Q: The target is a bacterial type II toxin-antitoxin system RelE/ParE family toxin.

Target sequence: MIKIIYTKQSLKHLQQIKEFISKNNPQNANNFLLKIKQQIELLVEFPQIGKVNLTMNHENIRDYVVQGYKIIYKINDNNILIIAVYKNTNFDESILSKYK

Starting minibinder: DAEDLIEEIPAAIKELPKKGIEFEDDTYEYFSKIKEKAEKGKITEEEIEDLLILLFILEILEEDE

Backbone model:
Amino acid sequence: MIKIIYTKQSLKHLQQIKEFISKNNPQNANNFLLKIKQQIELLVEFPQIGKVNLTMNHENIRDYVVQGYKIIYKINDNNILIIAVYKNTNFDESILSKYK
Amino acid sequence: DAEDLIEEIPAAIKELPKKGIEFEDDTYEYFSKIKEKAEKGKITEEEIEDLLILLFILEILEEDE
């Protein structure tokens, strides 16, 4: 069974998303994050559902967009590594090169 | 309160994988070493923020139950 593994960076992104949404409605923030987690867990069954990340152009580094957030992940032999979760417009993807 | 957060690290490391949240190996080591640093009084503000992330994630998963 393939595992989902989160980088520390991706966990910080999830916290930032909760803080941003919680300004207006804390209950919506938790529900939204649970939806994101559920969508990430689909990657176990459908690892190629995301598009190849154009910045890295590497077959195993992909983007999956969920409700306006981009999930960047890497497909490894025994796991799927969640690298980043951020608003689709504001992330410097040059840092992805360390995951090649 | 940093001391309260530090006491929760072992439980969070045990519980999060049971709820489907696993980390890279260096991340597990990072959080384990924070406990040693806190016992020496050397924990940084960034490390306190990282501990808050663990508790935040655990809180979300408890509501999923």
């Amino acid at each position: 069974m393939i595992k989902i593994i989160y980088t520390k960076q991706s966990l910080k992104h999830l916290q930032q998303i909760k803080e941003f949404i919680s300004k207006n409605n804390p209950q919506n923030a938790n529900n939204f994050l649970l939806k994101i987690k559920q969508q990430i867990e689909l990657l176990v069954e459908f690892p190629q559902i995301g598009k190849v990340n154009l910045t890295m152009n590497h077959e195993n580094i992909r983007d999956y967009v969920v409700q306006g957030y981009k999930i960047i992940y890497k497909i490894n032999d025994n796991n799927i590594l969640i690298i980043a979760v951020y608003k689709n417009t504001n992330f410097d993807e040059s840092i992805l090169s360390k995951y090649k | 309160d940093a001391e309260d957060l530090i006491e929760e690290i072992p439980a969070a490391i045990k519980e999060l994988p049971k709820k489907g949240i696993e980390f890279e190996d260096d991340t597990y080591e990072y959080f384990s070493k924070i406990k040693e640093k806190a016992e020496k009084g050397k924990i940084t503000e960034e490390e306190i923020e990282d501990l808050l992330i663990l508790l935040f994630i655990l809180e979300i998963l408890e509501e999923d139950e």

A: Every structure here, and every gain, loss or neutral effect, is a computational estimate rather than a measurement.

Q: Is predicted binding diminished in the Ile53Thr candidate?

A: Yes, diminished. Ile53, in the binder's third helix, rests against target Leu11, Lys12 and Gln15. With the smaller, more polar threonine, no reliable complex emerges, suggesting that this arrangement depends on that hydrophobic packing.

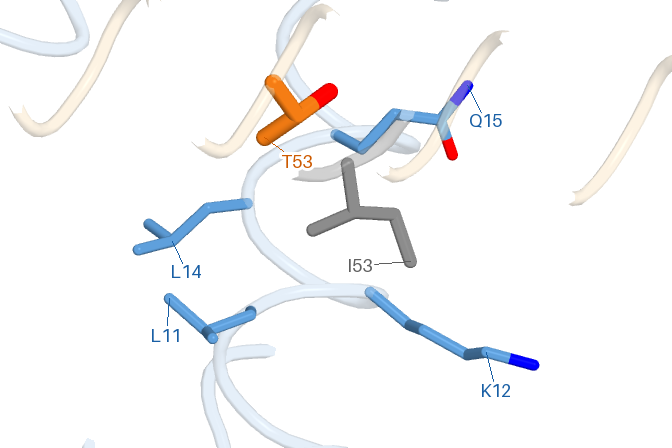
Ile53Thr near target Leu11, Lys12 and Gln15, with the old side chain gray, the new one orange and target residues blue. In every panel, a dashed line is a polar contact in that particular model; only those that persist from model to model count as bonds in the text.

Q: Is Glu22Asp/Thr27Ala/Tyr30Trp an upgrade over the starting design for predicted binding?

A: Yes, a large upgrade, and it becomes the current lead. On the binder's strand, Asp22 keeps the salt bridge to target Lys3, and backbone pairing with target Tyr6 extends to Ile4. In the second helix, Ala27 settles against target Lys8, which threonine only grazed. Trp30 reaches beyond tyrosine's Lys8 contact to target Leu11, Lys12 and Gln15. The binder shifts, and its Asp50 loses salt bridges to target Lys8 and Lys12. No substitution can take sole credit.

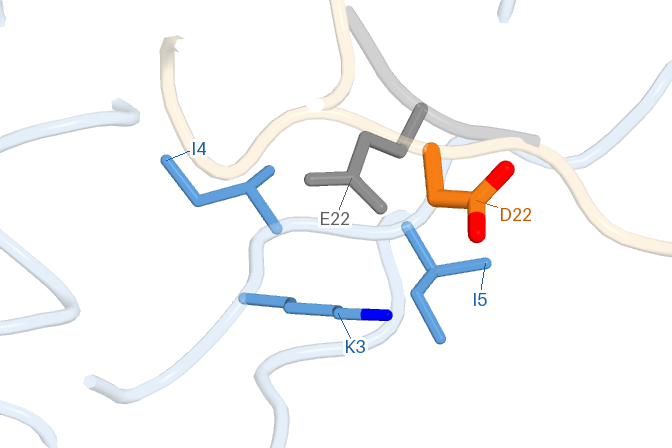
Glu22Asp beside target Lys3, Ile4 and Ile5.

Q: Tell me what Phe23Met/Ala27Asp/Phe56Gln does to predicted affinity.

A: It lowers it sharply. On the binder's strand, Met23 keeps target Leu11 but loses phenylalanine's contact with Tyr6. Asp27 adds a hydrogen bond to the backbone of target Lys8. In the third helix, Gln56 trades packing on target Lys18, Asn30 and Leu33 for a hydrogen bond to Gln15. The new polar contacts probably cannot repay the lost aromatic packing.

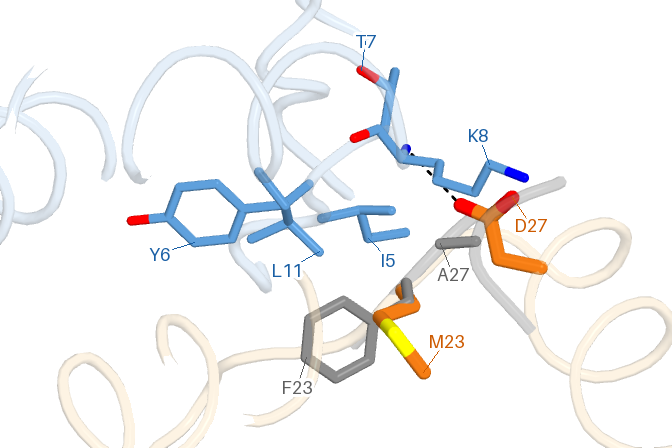
Ala27Asp and Phe23Met near target Tyr6, Lys8 and Leu11.

Q: If Trp30Tyr were adopted, would it be worth keeping?

A: No, predicted binding declines steeply. Restoring tyrosine keeps the contact with target Lys8 and adds a hydrogen bond to Lys12, but gives up Leu11 and Gln15, and the binder moves. This isolates Trp30 as important to the current lead, probably because its broader ring covers more of the target helix.

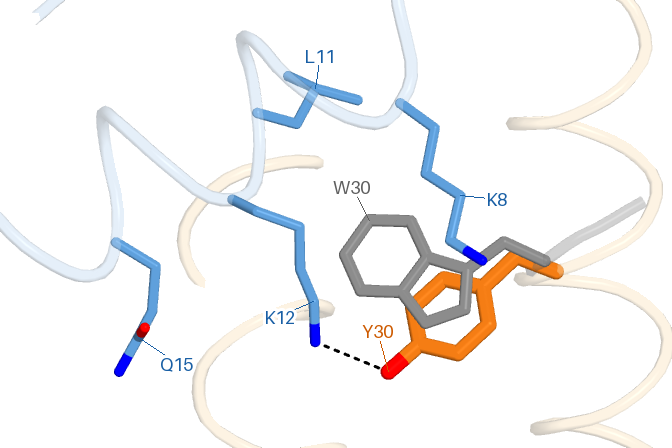
Trp30Tyr against target Lys8, Leu11, Lys12 and Gln15.

Q: Is predicted binding diminished with Asp22Ile?

A: Yes, greatly. Binder Asp22 pairs with the backbone of target Ile4 and Tyr6 while its carboxylate meets Lys3. Isoleucine generally suits strands but cannot form that salt bridge, and the candidate has no dependable placement.

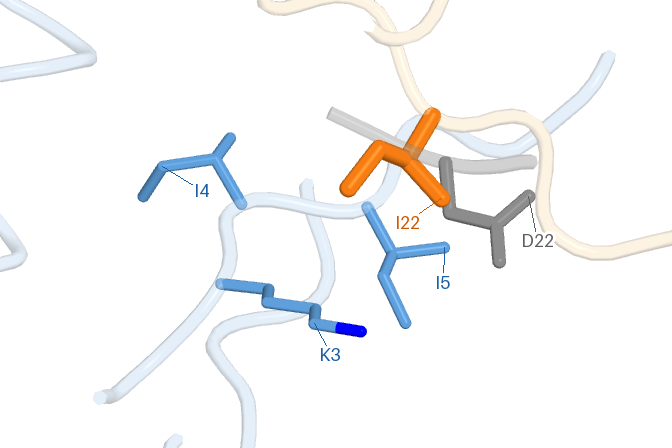
Asp22Ile beside target Lys3, Ile4 and Ile5.

Q: Is Glu24Trp/Asp26Asn/Glu63Asp an upgrade over the current lead?

A: No, it is a major predicted downgrade. In the current lead, loop residue Glu24 touches target Tyr6 and Thr7, Asp26 hydrogen-bonds to the backbone of target Lys8, and Glu63 meets target Leu34 and Lys37. The candidate's docking is too uncertain to show which change is responsible.

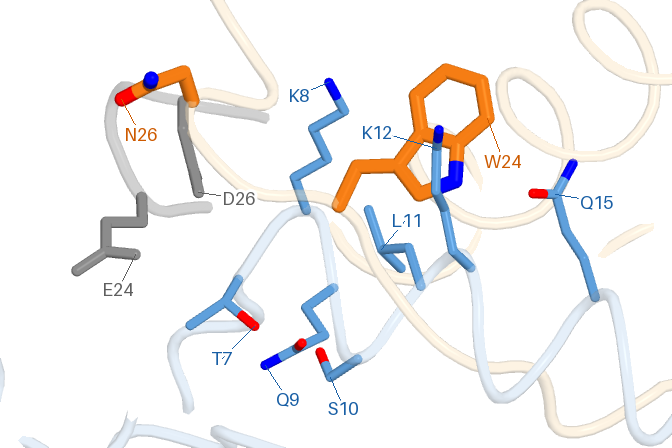
Glu24Trp and Asp26Asn, overlaid on the earlier pose, near target Thr7, Lys8 and Gln9.

Q: Tell me what Ile21Leu does to predicted affinity.

A: It lowers it substantially. The binder's strand residue leaves target Tyr6 and touches Ile4 instead. Both side chains are equally large and hydrophobic, so shape probably matters: isoleucine branches nearer the backbone, which favors strands and may fit Tyr6 better.

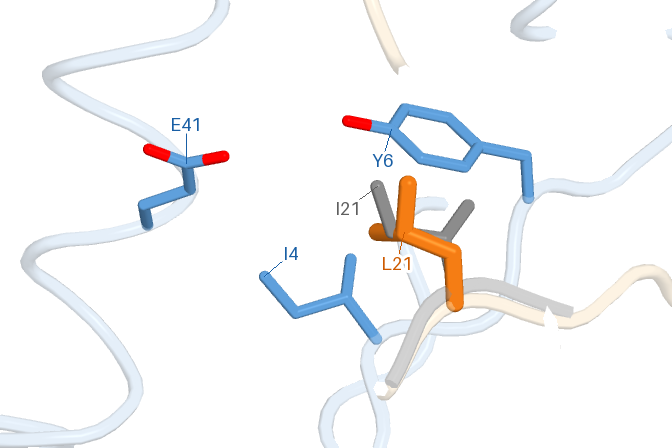
Ile21Leu near target Ile4, Tyr6 and Glu41.

Q: Would Glu24Gln/Ala27Glu/Glu65Arg be worth keeping?

A: No, predicted binding falls heavily, and no convincing complex forms. The current lead has Glu24 against target Tyr6 and Thr7, Ala27 against target Lys8, and terminal Glu65 bonded through its backbone to target Gln38. Glutamate might crowd alanine's place, but the effects cannot be separated.

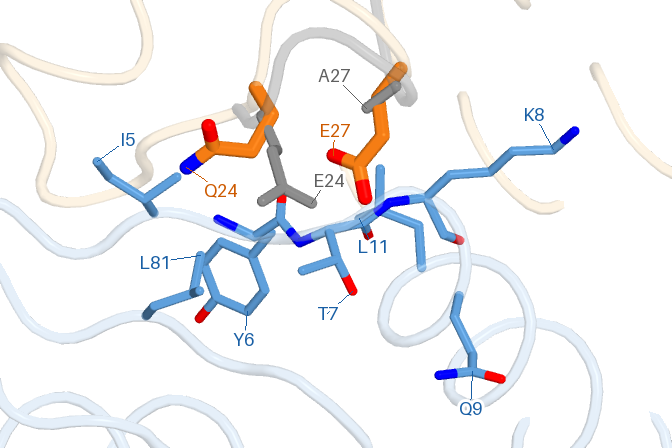
Glu24Gln and Ala27Glu, overlaid on the earlier pose, near target Tyr6, Thr7 and Lys8.

Q: Is predicted binding diminished with Glu65Asn?

A: No, it is enhanced, and this becomes the current lead. The binder's last residue exchanges its backbone hydrogen bond to target Gln38 for hydrogen bonds to Lys37 and Glu41. A neutral amide can both donate and accept, which plausibly suits these oppositely charged partners better than a carboxylate that would repel Glu41.

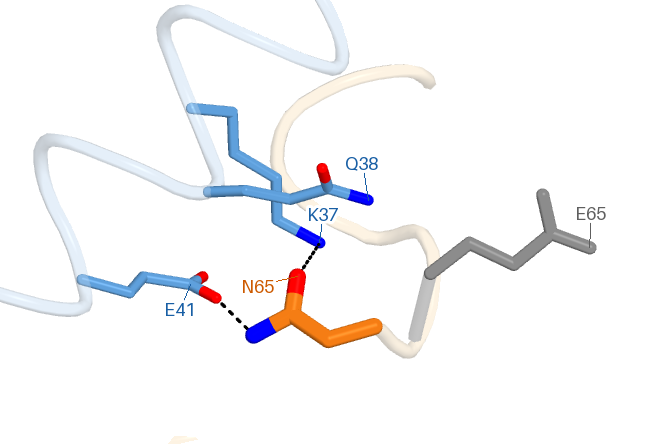
Glu65Asn near target Lys37, Gln38 and Glu41.

Q: On this background, is Ile53Thr an upgrade?

A: No, it is a predicted sideways move, so Ile53 stays. It now lies against target Gln15, Lys18 and Glu19, and threonine retains Gln15 and Lys18. This site is more polar than its original one beside target Leu11, which may explain why the same substitution is now tolerated.

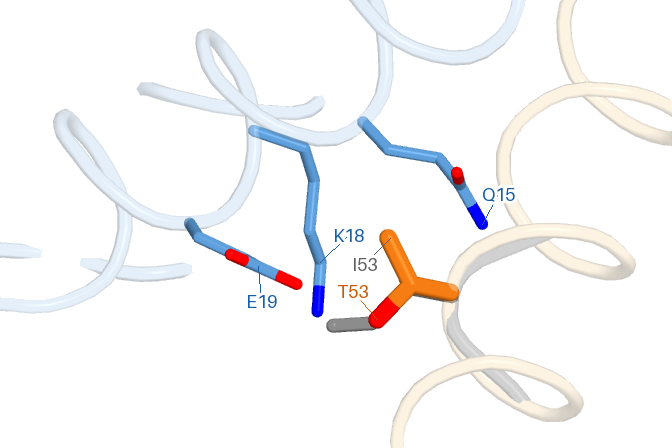
Ile53Thr against target Gln15, Lys18 and Glu19.

Q: Tell me what Glu24Ser/Glu29Asp/Ile60Val does to predicted affinity.

A: It leaves it about unchanged, and the current lead stands. Ser24 preserves the contacts with target Tyr6 and Thr7, while binder position 29 has no lasting target contact either way. In the third helix, Val60 still packs against target Leu33 and Leu34 and adds a backbone hydrogen bond to Lys37. A slightly smaller branched side chain appears sufficient there.

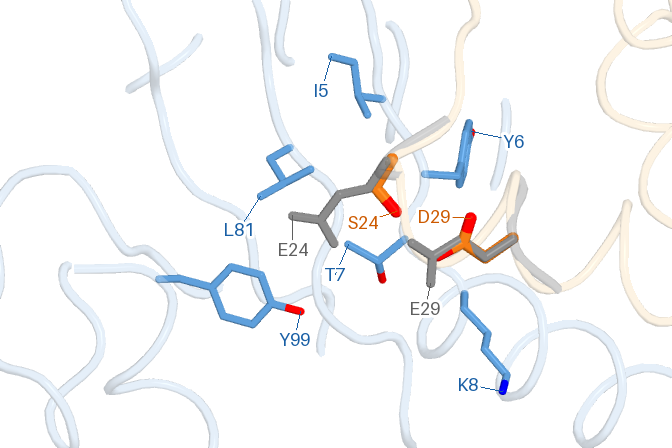
Glu24Ser and Glu29Asp, with target Tyr6, Thr7, Leu81 and Tyr99.

Q: If Asp26Asn alone were adopted, would it be worth keeping?

A: No, predicted binding drops severely, leaving the binder's position unresolved. Asp26, early in its second helix, packs against target Lys8 and hydrogen-bonds to that residue's backbone. Asparagine is nearly the same shape, so the charge probably matters: a carboxylate is a stronger acceptor and suits the start of a target helix. This could also account for the earlier candidate containing Asp26Asn.

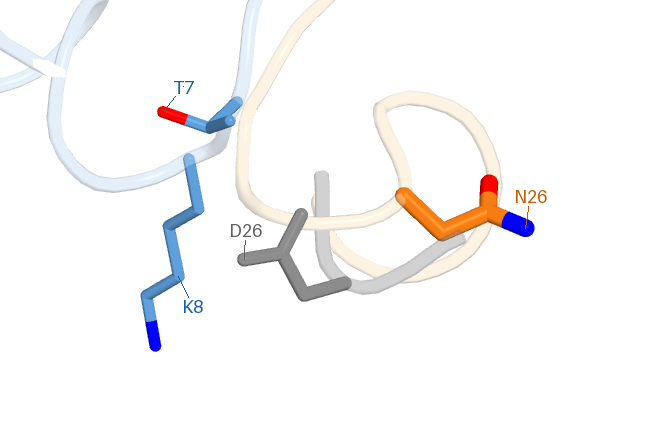
Asp26Asn, overlaid on the earlier pose, beside target Thr7 and Lys8.

Q: Is predicted binding diminished with Asp22Thr?

A: Yes, drastically, again without a trustworthy complex. Threonine is polar but, like isoleucine, uncharged and branched near the backbone. Both results suggest that this strand position needs an acid facing target Lys3, though branching could contribute.

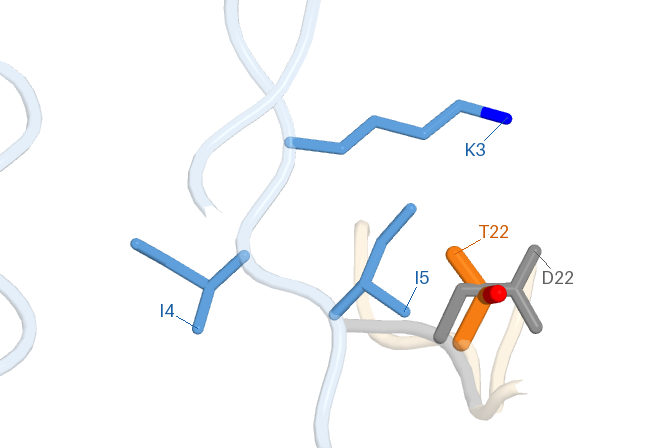
Asp22Thr beside target Lys3, Ile4 and Ile5.

Q: Is Glu24Ser by itself an upgrade?

A: No, it is predicted to be about level, and Glu24 remains. Serine keeps the backbone hydrogen bond to target Tyr6 and the contact with Thr7. Unlike binder positions 22 and 26, this one seems to work mainly through its backbone and needs no charge.

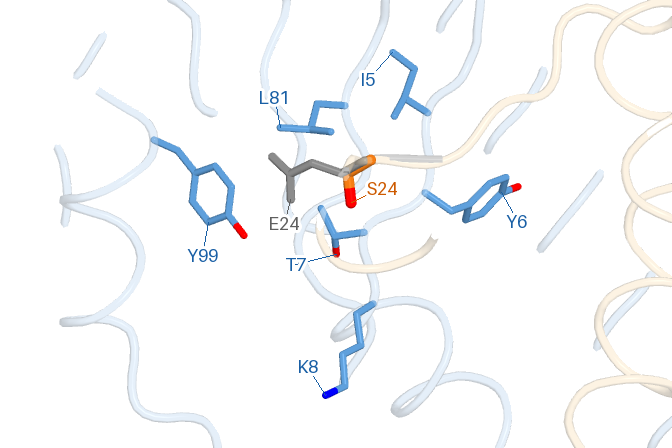
Glu24Ser, with target Tyr6, Thr7 and Leu81.

Q: Tell me what Ile60Tyr does to predicted affinity.

A: It lowers it. Tyrosine loses isoleucine's packing against target Leu33 and Leu34, making only a backbone hydrogen bond to Lys37. Contacts also rearrange along the binder's third helix, suggesting that the ring fits poorly where compact aliphatic side chains sit comfortably.

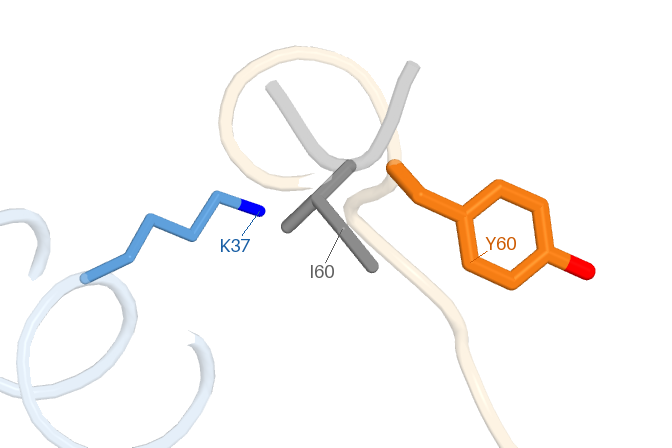
Ile60Tyr near target Lys37, with the old binder overlaid on the new pose.

Q: Would Ile57Tyr be worth keeping?

A: No, predicted binding declines. Ile57, in the binder's third helix, touches target Leu14, Gln15 and Leu33. Tyrosine lets go of Gln15 but reaches Lys37 and hydrogen-bonds to Tyr6. Meanwhile binder Ile60 loses target Leu33, and binder Glu63 loses target Leu34. The larger ring may gain its contacts at its neighbors' expense.

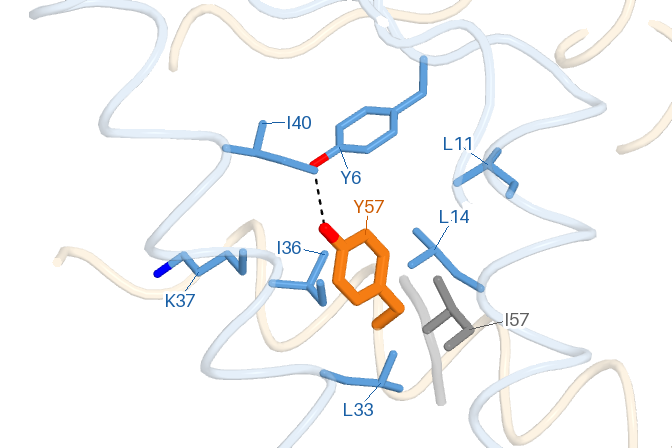
Ile57Tyr among target Tyr6, Leu14, Leu33 and Lys37.

Q: Is predicted binding diminished with Ala27Tyr/Ile53Asn/Ile60Trp?

A: Yes, greatly. Tyr27 extends from target Lys8 to Leu11, Asn53 loses target Lys18 but hydrogen-bonds to Glu19, and Trp60 gives up target Leu34 while reaching Leu14 and Lys37. Binder Trp30, however, loses target Leu11 and Lys12. The added bulk may displace it, though no single substitution can be blamed.

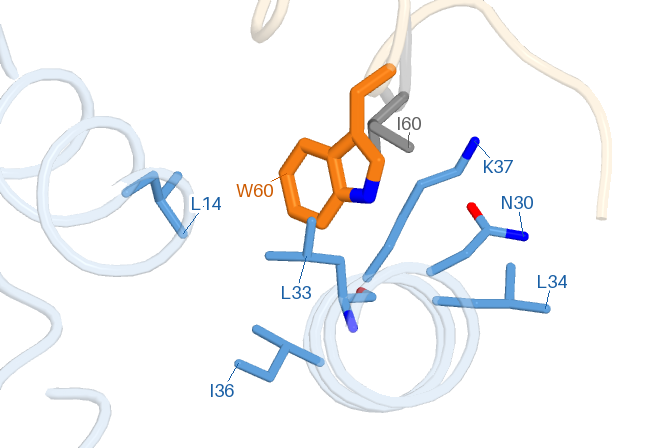
Ile60Trp among target Leu14, Leu33, Leu34 and Lys37.

Q: Is Leu54Tyr/Phe56Tyr/Ile60Gly an upgrade?

A: No, it is a large predicted downgrade. All lie in the binder's third helix. Position 54 only skims the target with either residue, Tyr56 keeps target Asn30 and Leu33 but loses Lys18, and Gly60 has no side chain to cover target Leu33 and Leu34. Lost packing and glycine's tendency to loosen helices may both contribute.

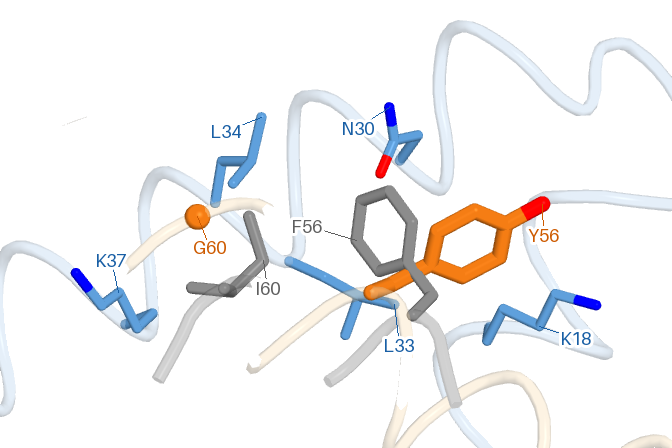
Phe56Tyr and Ile60Gly near target Lys18, Leu33 and Leu34, with the old binder overlaid on the new pose.

Q: Which design is best overall?

A: The one carrying Glu22Asp/Thr27Ala/Tyr30Trp/Glu65Asn. It has a confidently modelled interface and is predicted to bind far better than the starting design.

Final sequence: DAEDLIEEIPAAIKELPKKGIDFEDDAYEWFSKIKEKAEKGKITEEEIEDLLILLFILEILEEDN

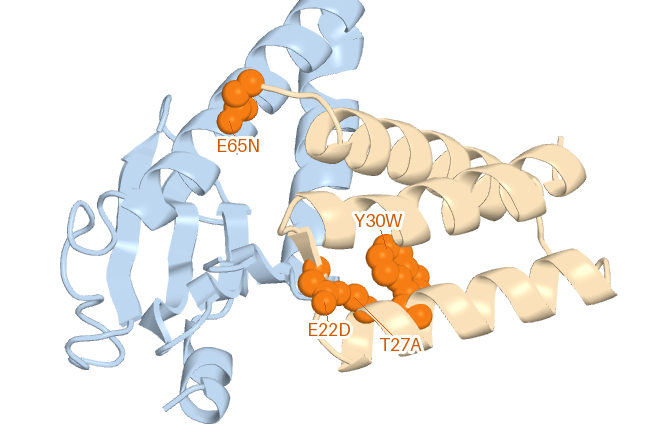
The final complex, with the target pale blue, the binder pale orange and side chains that differ from the start as orange spheres.

Q: What does this target want from a binder?

A: The predictions favor a strand that pairs with target Ile4 and Tyr6, with binder Ile21 against Tyr6 and an acid at 22 facing target Lys3. They favor a charged Asp26 at the backbone of target Lys8, a broad Trp30 over target Lys8, Leu11 and Lys12, and a neutral Asn65 between target Lys37 and Glu41.

Along the third helix, they favor aliphatic side chains at binder positions 57 and 60, covering target Leu14, Leu33 and Leu34. Phe23, Ala27 and Phe56 also look worth retaining, though that evidence comes only from combined substitutions. The final binder appears to tolerate Ser24, Asp29, Thr53 and Val60.

The predictions argue against removing the charge at 22 or 26, putting leucine at 21, shrinking Trp30 to tyrosine, or placing bulky rings at 57 or 60, even when they bring new hydrogen bonds.